Designing a minibinder against Aspergillus eIF3 subunit H

The target is subunit H of eukaryotic translation initiation factor 3 from Aspergillus, part of the machinery that starts protein synthesis.

Target sequence: MAEKEVSVPLPLATIKVEALVVMKIIKHCSQTFPTTATGSIVGMDAASGLEVTNCFPFPVVEVPAESHFDNAAANPAAAAPRAKANAAYQAEMIRMLREVNVDANNVGWYTSANMGNFVNMNVIENQFFYQKEMNERTVALVHDVSRSAQGSLSLRAFRLSPKFMTAFKENKFTSDELQKSNLRFQDIFVELPVEIHNSHLITSFLHQLQCPSQSAPADLPPSLAALESGPFIKDNVLAPNFDNLALSIDPFLEKNCDLLLDSIETHHTETNNYQYYQRSLAREQTKITNWQNKRKQENASRAALKQPLLPEDEWQRLFKLPQEPSRLETMLNSRQVEQYARQVDSFVSATTGKMFAVKGNLLPGETAK

Starting binder, 65 residues: PEEEIIKSIIRRLVVIVTRSTDEGDIIEVLIVLVRILKTTKDPEVRILLLRALSVVVKRLLEIIK

Predicted complex (target, then binder):
Amino acid sequence: MAEKEVSVPLPLATIKVEALVVMKIIKHCSQTFPTTATGSIVGMDAASGLEVTNCFPFPVVEVPAESHFDNAAANPAAAAPRAKANAAYQAEMIRMLREVNVDANNVGWYTSANMGNFVNMNVIENQFFYQKEMNERTVALVHDVSRSAQGSLSLRAFRLSPKFMTAFKENKFTSDELQKSNLRFQDIFVELPVEIHNSHLITSFLHQLQCPSQSAPADLPPSLAALESGPFIKDNVLAPNFDNLALSIDPFLEKNCDLLLDSIETHHTETNNYQYYQRSLAREQTKITNWQNKRKQENASRAALKQPLLPEDEWQRLFKLPQEPSRLETMLNSRQVEQYARQVDSFVSATTGKMFAVKGNLLPGETAK
Amino acid sequence: PEEEIIKSIIRRLVVIVTRSTDEGDIIEVLIVLVRILKTTKDPEVRILLLRALSVVVKRLLEIIK
Repeated sequence: MAEKEVSVPLPLATIKVEALVVMKIIKHCSQTFPTTATGSIVGMDAASGLEVTNCFPFPVVEVPAESHFDNAAANPAAAAPRAKANAAYQAEMIRMLREVNVDANNVGWYTSANMGNFVNMNVIENQFFYQKEMNERTVALVHDVSRSAQGSLSLRAFRLSPKFMTAFKENKFTSDELQKSNLRFQDIFVELPVEIHNSHLITSFLHQLQCPSQSAPADLPPSLAALESGPFIKDNVLAPNFDNLALSIDPFLEKNCDLLLDSIETHHTETNNYQYYQRSLAREQTKITNWQNKRKQENASRAALKQPLLPEDEWQRLFKLPQEPSRLETMLNSRQVEQYARQVDSFVSATTGKMFAVKGNLLPGETAK
Repeated sequence: PEEEIIKSIIRRLVVIVTRSTDEGDIIEVLIVLVRILKTTKDPEVRILLLRALSVVVKRLLEIIK
């Protein structure tokens, strides 16, 4: 085997995902929203690229139904590191697939995202486990649920970069270490190109959702009114006044504001911790400077008496500088705050536009300044 | 007059945010604005509140960069 050729990363590895897998991921992520959906992907790791042929959801990701009402945030610390349990479940499922002569290998996992926000410590720890303990070619597929709502398919593939893998293994995330390695937020993951096999099926699927079956004879519903009102009446009853949601803005805006507040408070706590480190460092540096001045005065006296000089670098053993806290979580939280802030601003802009449209129709000629 | 007092408070909070460089001030203002959002039904207060939220969020984005 040509180990030297295999040890050099290929410049570009294409991830081929079957359309059925894409549809299963979209369905799972949509059904689980707003809770994060995760699951396993299986397939073949061929020389021409990675092929994803099947997927299945992880059972351990879900919090019992009672926690949907009590806030799932109570479980984040207890969920880490769930990658080991999920890997065991995945291995069992692959074993069962092989018993029925389905040739499938563990090629990675998938997760849902909202508004491009998928880079957090849970995702990093899960992918790190797969790349470290199982196969460094393991891939994370990320589906952005917000883009599906806009009619755009978003499925992206990522691996942790080699620079990040090294830094995370050694936990080296001080400011100096980040500058030395040139490790920025965009350098945490390396994106891999994704090709969707049989994308014709996805196009047909999206087309059926948007267009009625006007060009083919179909089993006609009892009436067009029943088709139009049946599902829409149920949807209107379950989520009445979607057109009036701008006037009743509280559920979505309040949720996003609460998320923003939580992320800002975390960011603020980390900023305070860093300021404490800076103050502690300044105090120790002052002590060192005072010691160095005393040593210089002593050595001046010794020089006048023609005595041997004492070392001026002994402070390195006498004083202990505080350790800089890890900057990884600060980097992630700052980006999290940015994402929630942009979500709130986008929602406010859309809601304000709807309110001005309603006001303009009811009070023509009146302009609020 | 409760609505006019609330509007005055919102306007003052916006001024504080635009002058401040402290994340703590932004957090405190945002907490108050969210509390008002959850309790008010007056359309004029809600419109002012949305404008205030946009200002606060844009200011936050400037500070954290």

The site is helical, with hydrophobic target residues such as L253, L260, L261, I264, V337 and V348 alongside the acidic D250, E254, D258, E265 and D345. The binder meets it with helices 2 and 3.

All structures and outcomes here are computed predictions, and none comes from an assay. Each trial puts substitutions into the best binder so far, called the parent sequence.

Trial 1. Introducing L53I+S54N+I64M into helix 3 sharply lowers predicted affinity. In the parent sequence, L53 grazes target L253 and V348, S54 hydrogen-bonds to target D345, and I64 rests on target V337 and E338. The variant cannot be placed reliably on the target, so there are no new contacts to show which substitution does the damage.

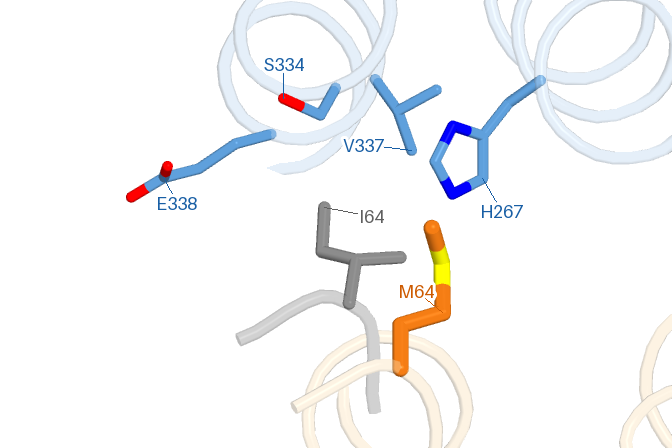
I64M near target V337 and E338, with the old side chain gray, the new one orange and target residues blue. These views use one predicted model apiece and draw its polar contacts as dashes; a bond that most other predictions lack is treated as absent in the text.

Trial 2. The E23R+K41Y+R46V variant is expected to bind less tightly than the parent sequence. On helix 2, E23 hydrogen-bonds to target H267, which arginine only brushes. On helix 3, R46V trades a salt bridge with target D250 and contact with I249 for contact with M355. The new loop tyrosine reaches target L247, but the lost polar interactions probably outweigh such gains.

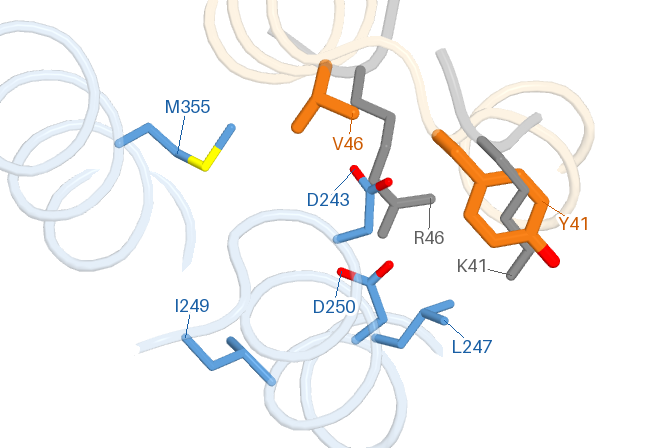
R46V and K41Y with target L247, I249, D250 and M355.

Trial 3. Within helix 3, R46K+L53I+V57A greatly decreases modelled affinity, and no dependable binding geometry emerges. V57 normally sits against target A341 and V344, where alanine could leave a hollow. L53I is also suspect, since it appears in trial 1 too and its branched side chain suits helices less well than leucine does.

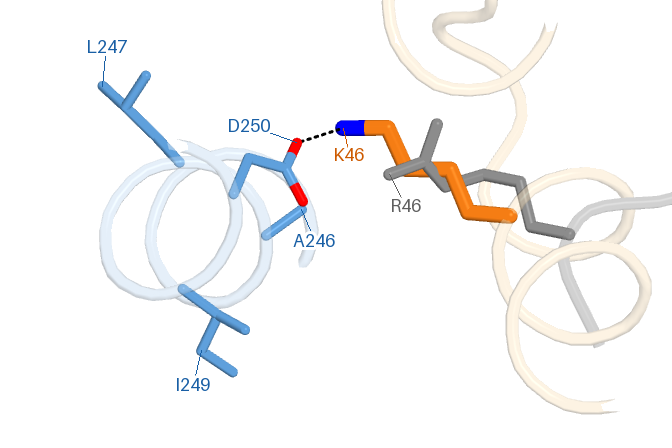
R46K beside target I249 and D250.

Trial 4. The binder bearing K38H+K41F+S54R is predicted to engage the target far less tightly than the parent sequence does. Its placement is uncertain, leaving only the old contacts as a guide. Mostly neutral histidine would likely forfeit the salt bridge from K38, on helix 2, to target D258, and arginine may be too long where S54 meets target D345. K41 has no steady contact to lose.

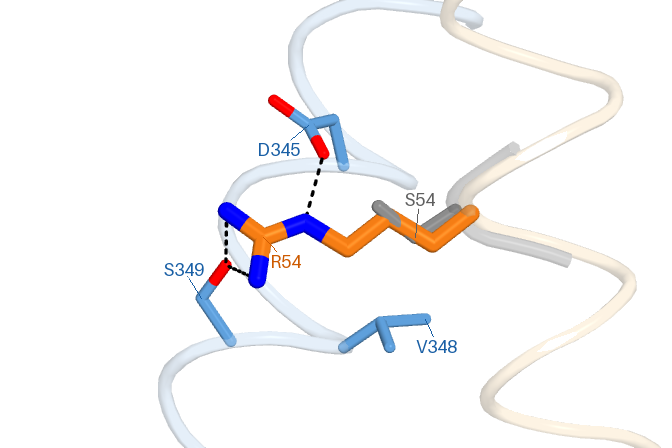
S54R with target D345, V348 and S349.

Trial 5. After E23D, computed affinity is lower. Glutamate both hydrogen-bonds to and lies against target H267, whereas aspartate bonds to target H268 instead. The charge is unchanged, which suggests that reach matters here.

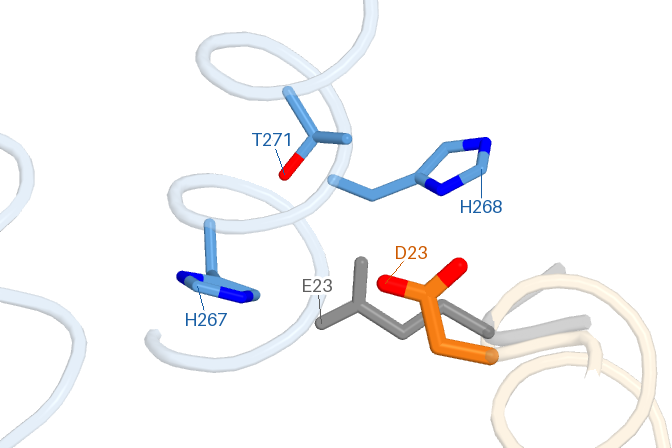
E23D near target H267, H268 and T271.

Trial 6. Introducing I47F into helix 3 raises predicted affinity. Phenylalanine keeps isoleucine's contact with target M355 and extends to F356, so the larger ring plausibly buries more hydrophobic surface. I47F joins the parent sequence.

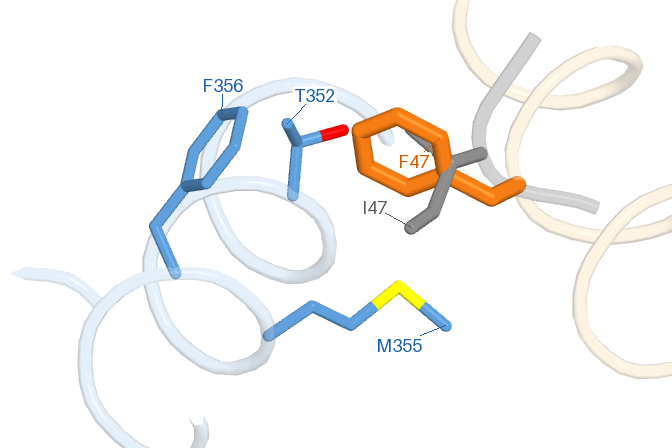
I47F with target T352, M355 and F356.

Trial 7. The V34I+R46K+R51M variant is expected to bind much more tightly than the parent sequence. On helix 2, I34 covers target C257 and L261 as valine does, perhaps more snugly. K46 preserves the salt bridge to target D250, and M51, on helix 3, just reaches target T352, whereas arginine has no steady partner. Binder L30 and I64 lose touch with target L261 and E338, respectively. These contacts do not explain so large a gain, and no single substitution can claim it. All three carry forward.

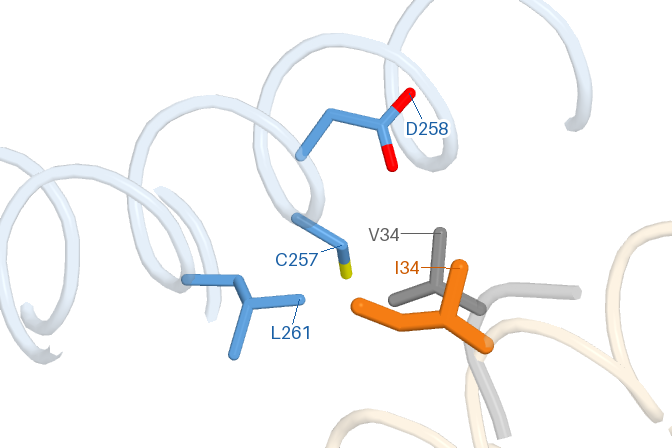
V34I beside target C257, D258 and L261.

Trial 8. Within helix 3, L61H strongly decreases modelled affinity. Leucine lies across target E338, A341 and R342, but histidine retains only E338. On helix 2, E23 also loses target H268 and I27 loses target E265. A polar ring seems a poor replacement for leucine against alanine and the hydrocarbon stems of charged side chains.

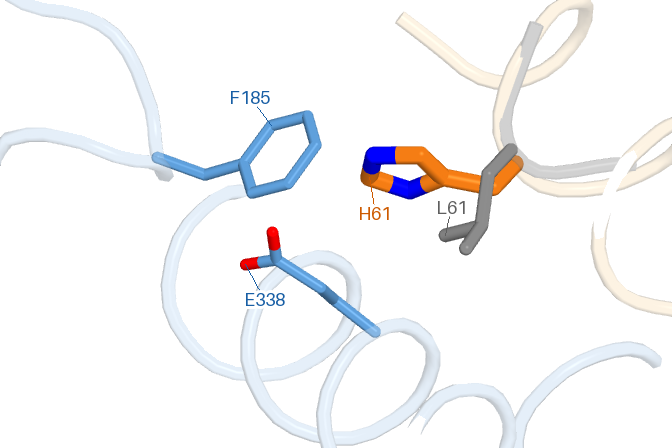
L61H near target F185 and E338, with the old binder overlaid on the new pose.

Trial 9. The binder bearing E23L+E44D+L60F is predicted to hold the target far less tightly than the parent sequence does. L23 cannot make glutamate's hydrogen bonds to target H267 and H268. On helix 3, F60 keeps target V337 but exchanges I264 for A341, while position 44 makes no steady contact either way. The binder shifts, gaining a salt bridge from K58 to target D345 but shedding helix 2 contacts. Lost anchoring, extra bulk or both could be responsible.

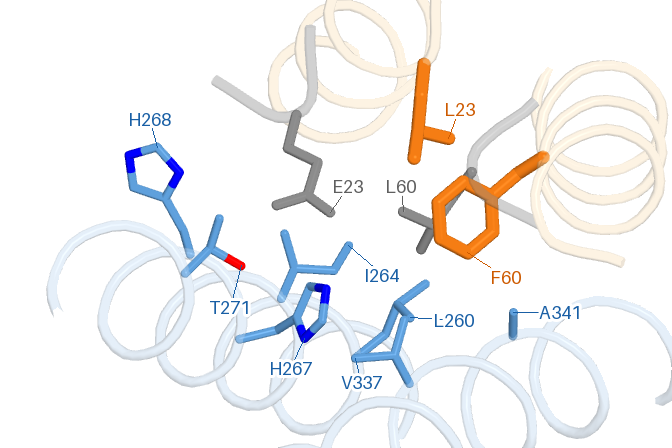
L60F and E23L with target I264, H267, H268, V337 and A341.

Trial 10. After L30Y on helix 2, computed affinity is lower. Tyrosine keeps leucine's contact with target L260, adds C257 and L261, and hydrogen-bonds to the C257 backbone. Elsewhere, the binder picks up target I249 but loses its E23 hydrogen bond to H268, its I27 contact with E265 and its L37 contact with L253. The big ring may gain locally at its neighbours' expense.

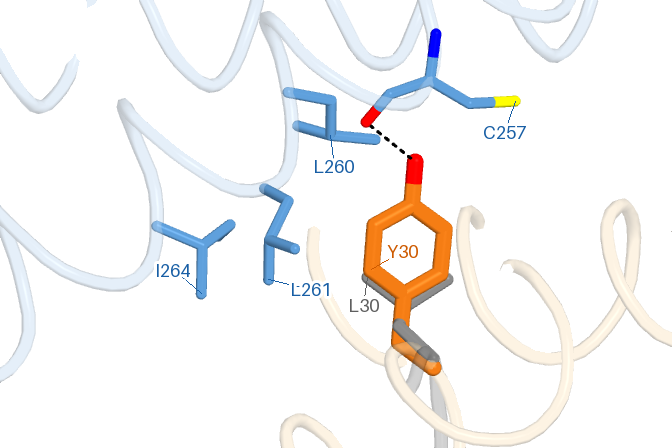
L30Y among target C257, L260, L261 and I264.

Trial 11. Introducing V15R+I31R+S54N raises predicted affinity. On helix 2, R31 keeps isoleucine's contact with target L261 and adds a salt bridge to E265. That is a plausible source of the gain, as arginine offers a greasy stem and a charged tip, though it is not tested alone. N54 maintains the hydrogen bond to target D345, and position 15 on helix 1 stays out of the interface. All three enter the parent sequence, so S54N, also present in trial 1, is acceptable in this company.

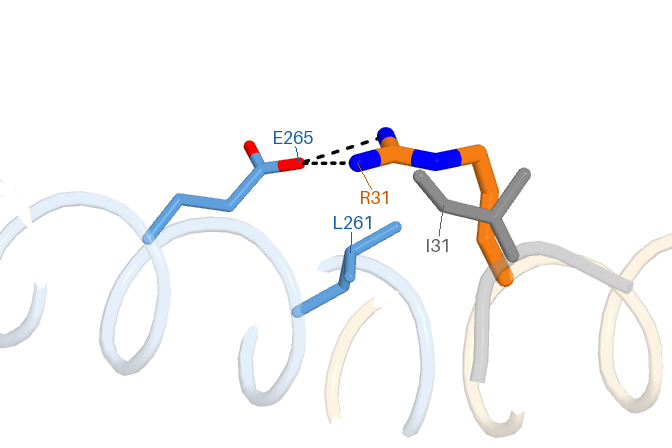
I31R with target L261 and E265.

Trial 12. The G24A+I27A+R31N variant is expected to bind much less tightly than the parent sequence. On helix 2, I27 spans target I264, E265 and H268, whereas alanine merely skims L261 and I264. N31 still touches target L261 but gives up the salt bridge. Closer contact between A24 and target H268 apparently cannot compensate.

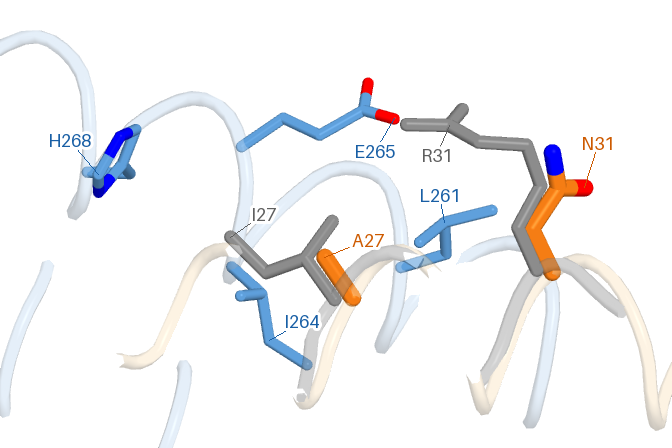
I27A and R31N facing target L261, I264, E265 and H268.

Trial 13. Within helix 3, P43V+L50Y+I64V decreases modelled affinity. V43 finds target F242, and Y50 adds target L253 and M355 to leucine's V348 and T351. However, the shorter V64 loses target F185 and E338, and binder I27 slips off target E265. The cost could come from trimming position 64, crowding position 50 or removing the proline.

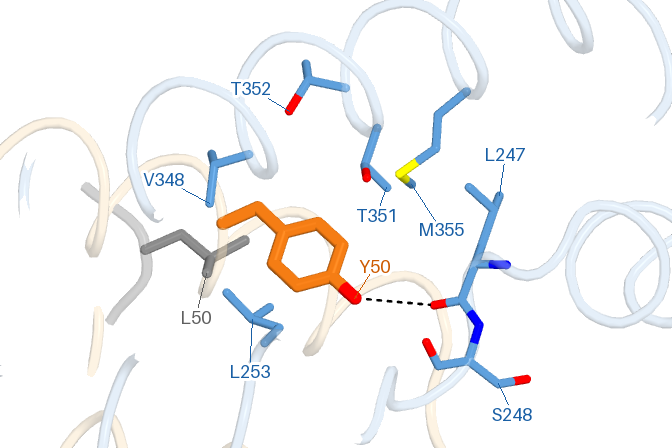
L50Y among target L253, V348, T351 and M355.

Trial 14. The binder bearing R31N+L37R+K38H is predicted to engage the target far less tightly than the parent sequence does. R37 keeps leucine's contact with target L253, drops E254 and forms a salt bridge to D250. Meanwhile N31 and H38 lose the bridges to target E265 and D258. The new pairing may add little because binder K46 already serves D250.

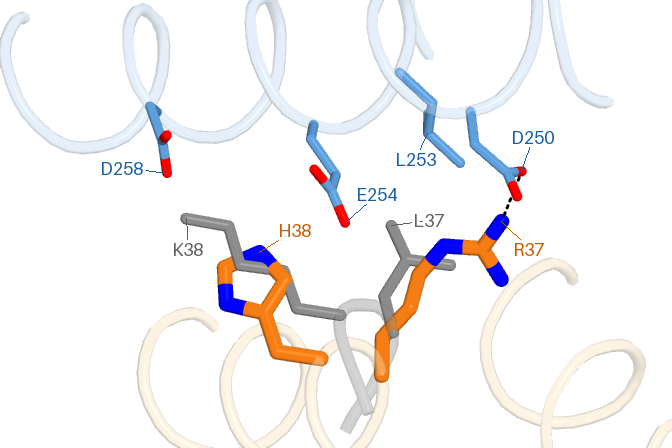
L37R and K38H with target D250, L253, E254 and D258.

The best design overall comes from trial 11. It carries V15R+I31R+V34I+R46K+I47F+R51M+S54N and is predicted to bind far more tightly than the starting binder.

Final sequence: PEEEIIKSIIRRLVRIVTRSTDEGDIIEVLRVLIRILKTTKDPEVKFLLLMALNVVVKRLLEIIK

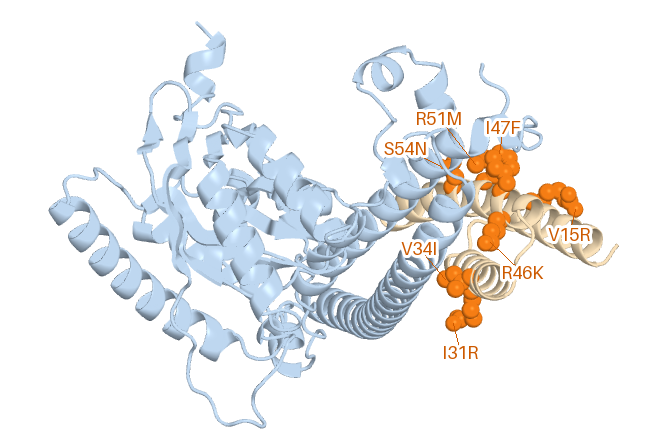
The final complex, with the target pale blue, the binder pale orange and side chains that differ from the start as orange spheres.

For this target, the predictions favor medium-sized aliphatic side chains along both binder helices: I27, L30, I34 and L37 over the target stretch from L253 to I264, and L50, V57, L60, L61 and I64 mainly along V337 to T351. L53 and M51 add contacts with target C257 and T352. Phenylalanine at 47 is the only substitution to help in isolation, although its contacts are not evident in the final model.

Around that core, they favor positive binder residues at 31, 38 and 46, opposite target E265, D258 and D250. They also prefer glutamate at 23 for the target histidines and a small hydrogen-bonding residue at 54 for target D345.

The clearest things to avoid are aspartate at 23, tyrosine at 30 and histidine at 61, each of which lowers predicted affinity alone. With less certainty, since the evidence comes from combinations, the predictions also disfavor shrinking 27, 57 or 64, aromatic rings at 50 or 60, isoleucine at 53, and removing the charge at 31 or 38.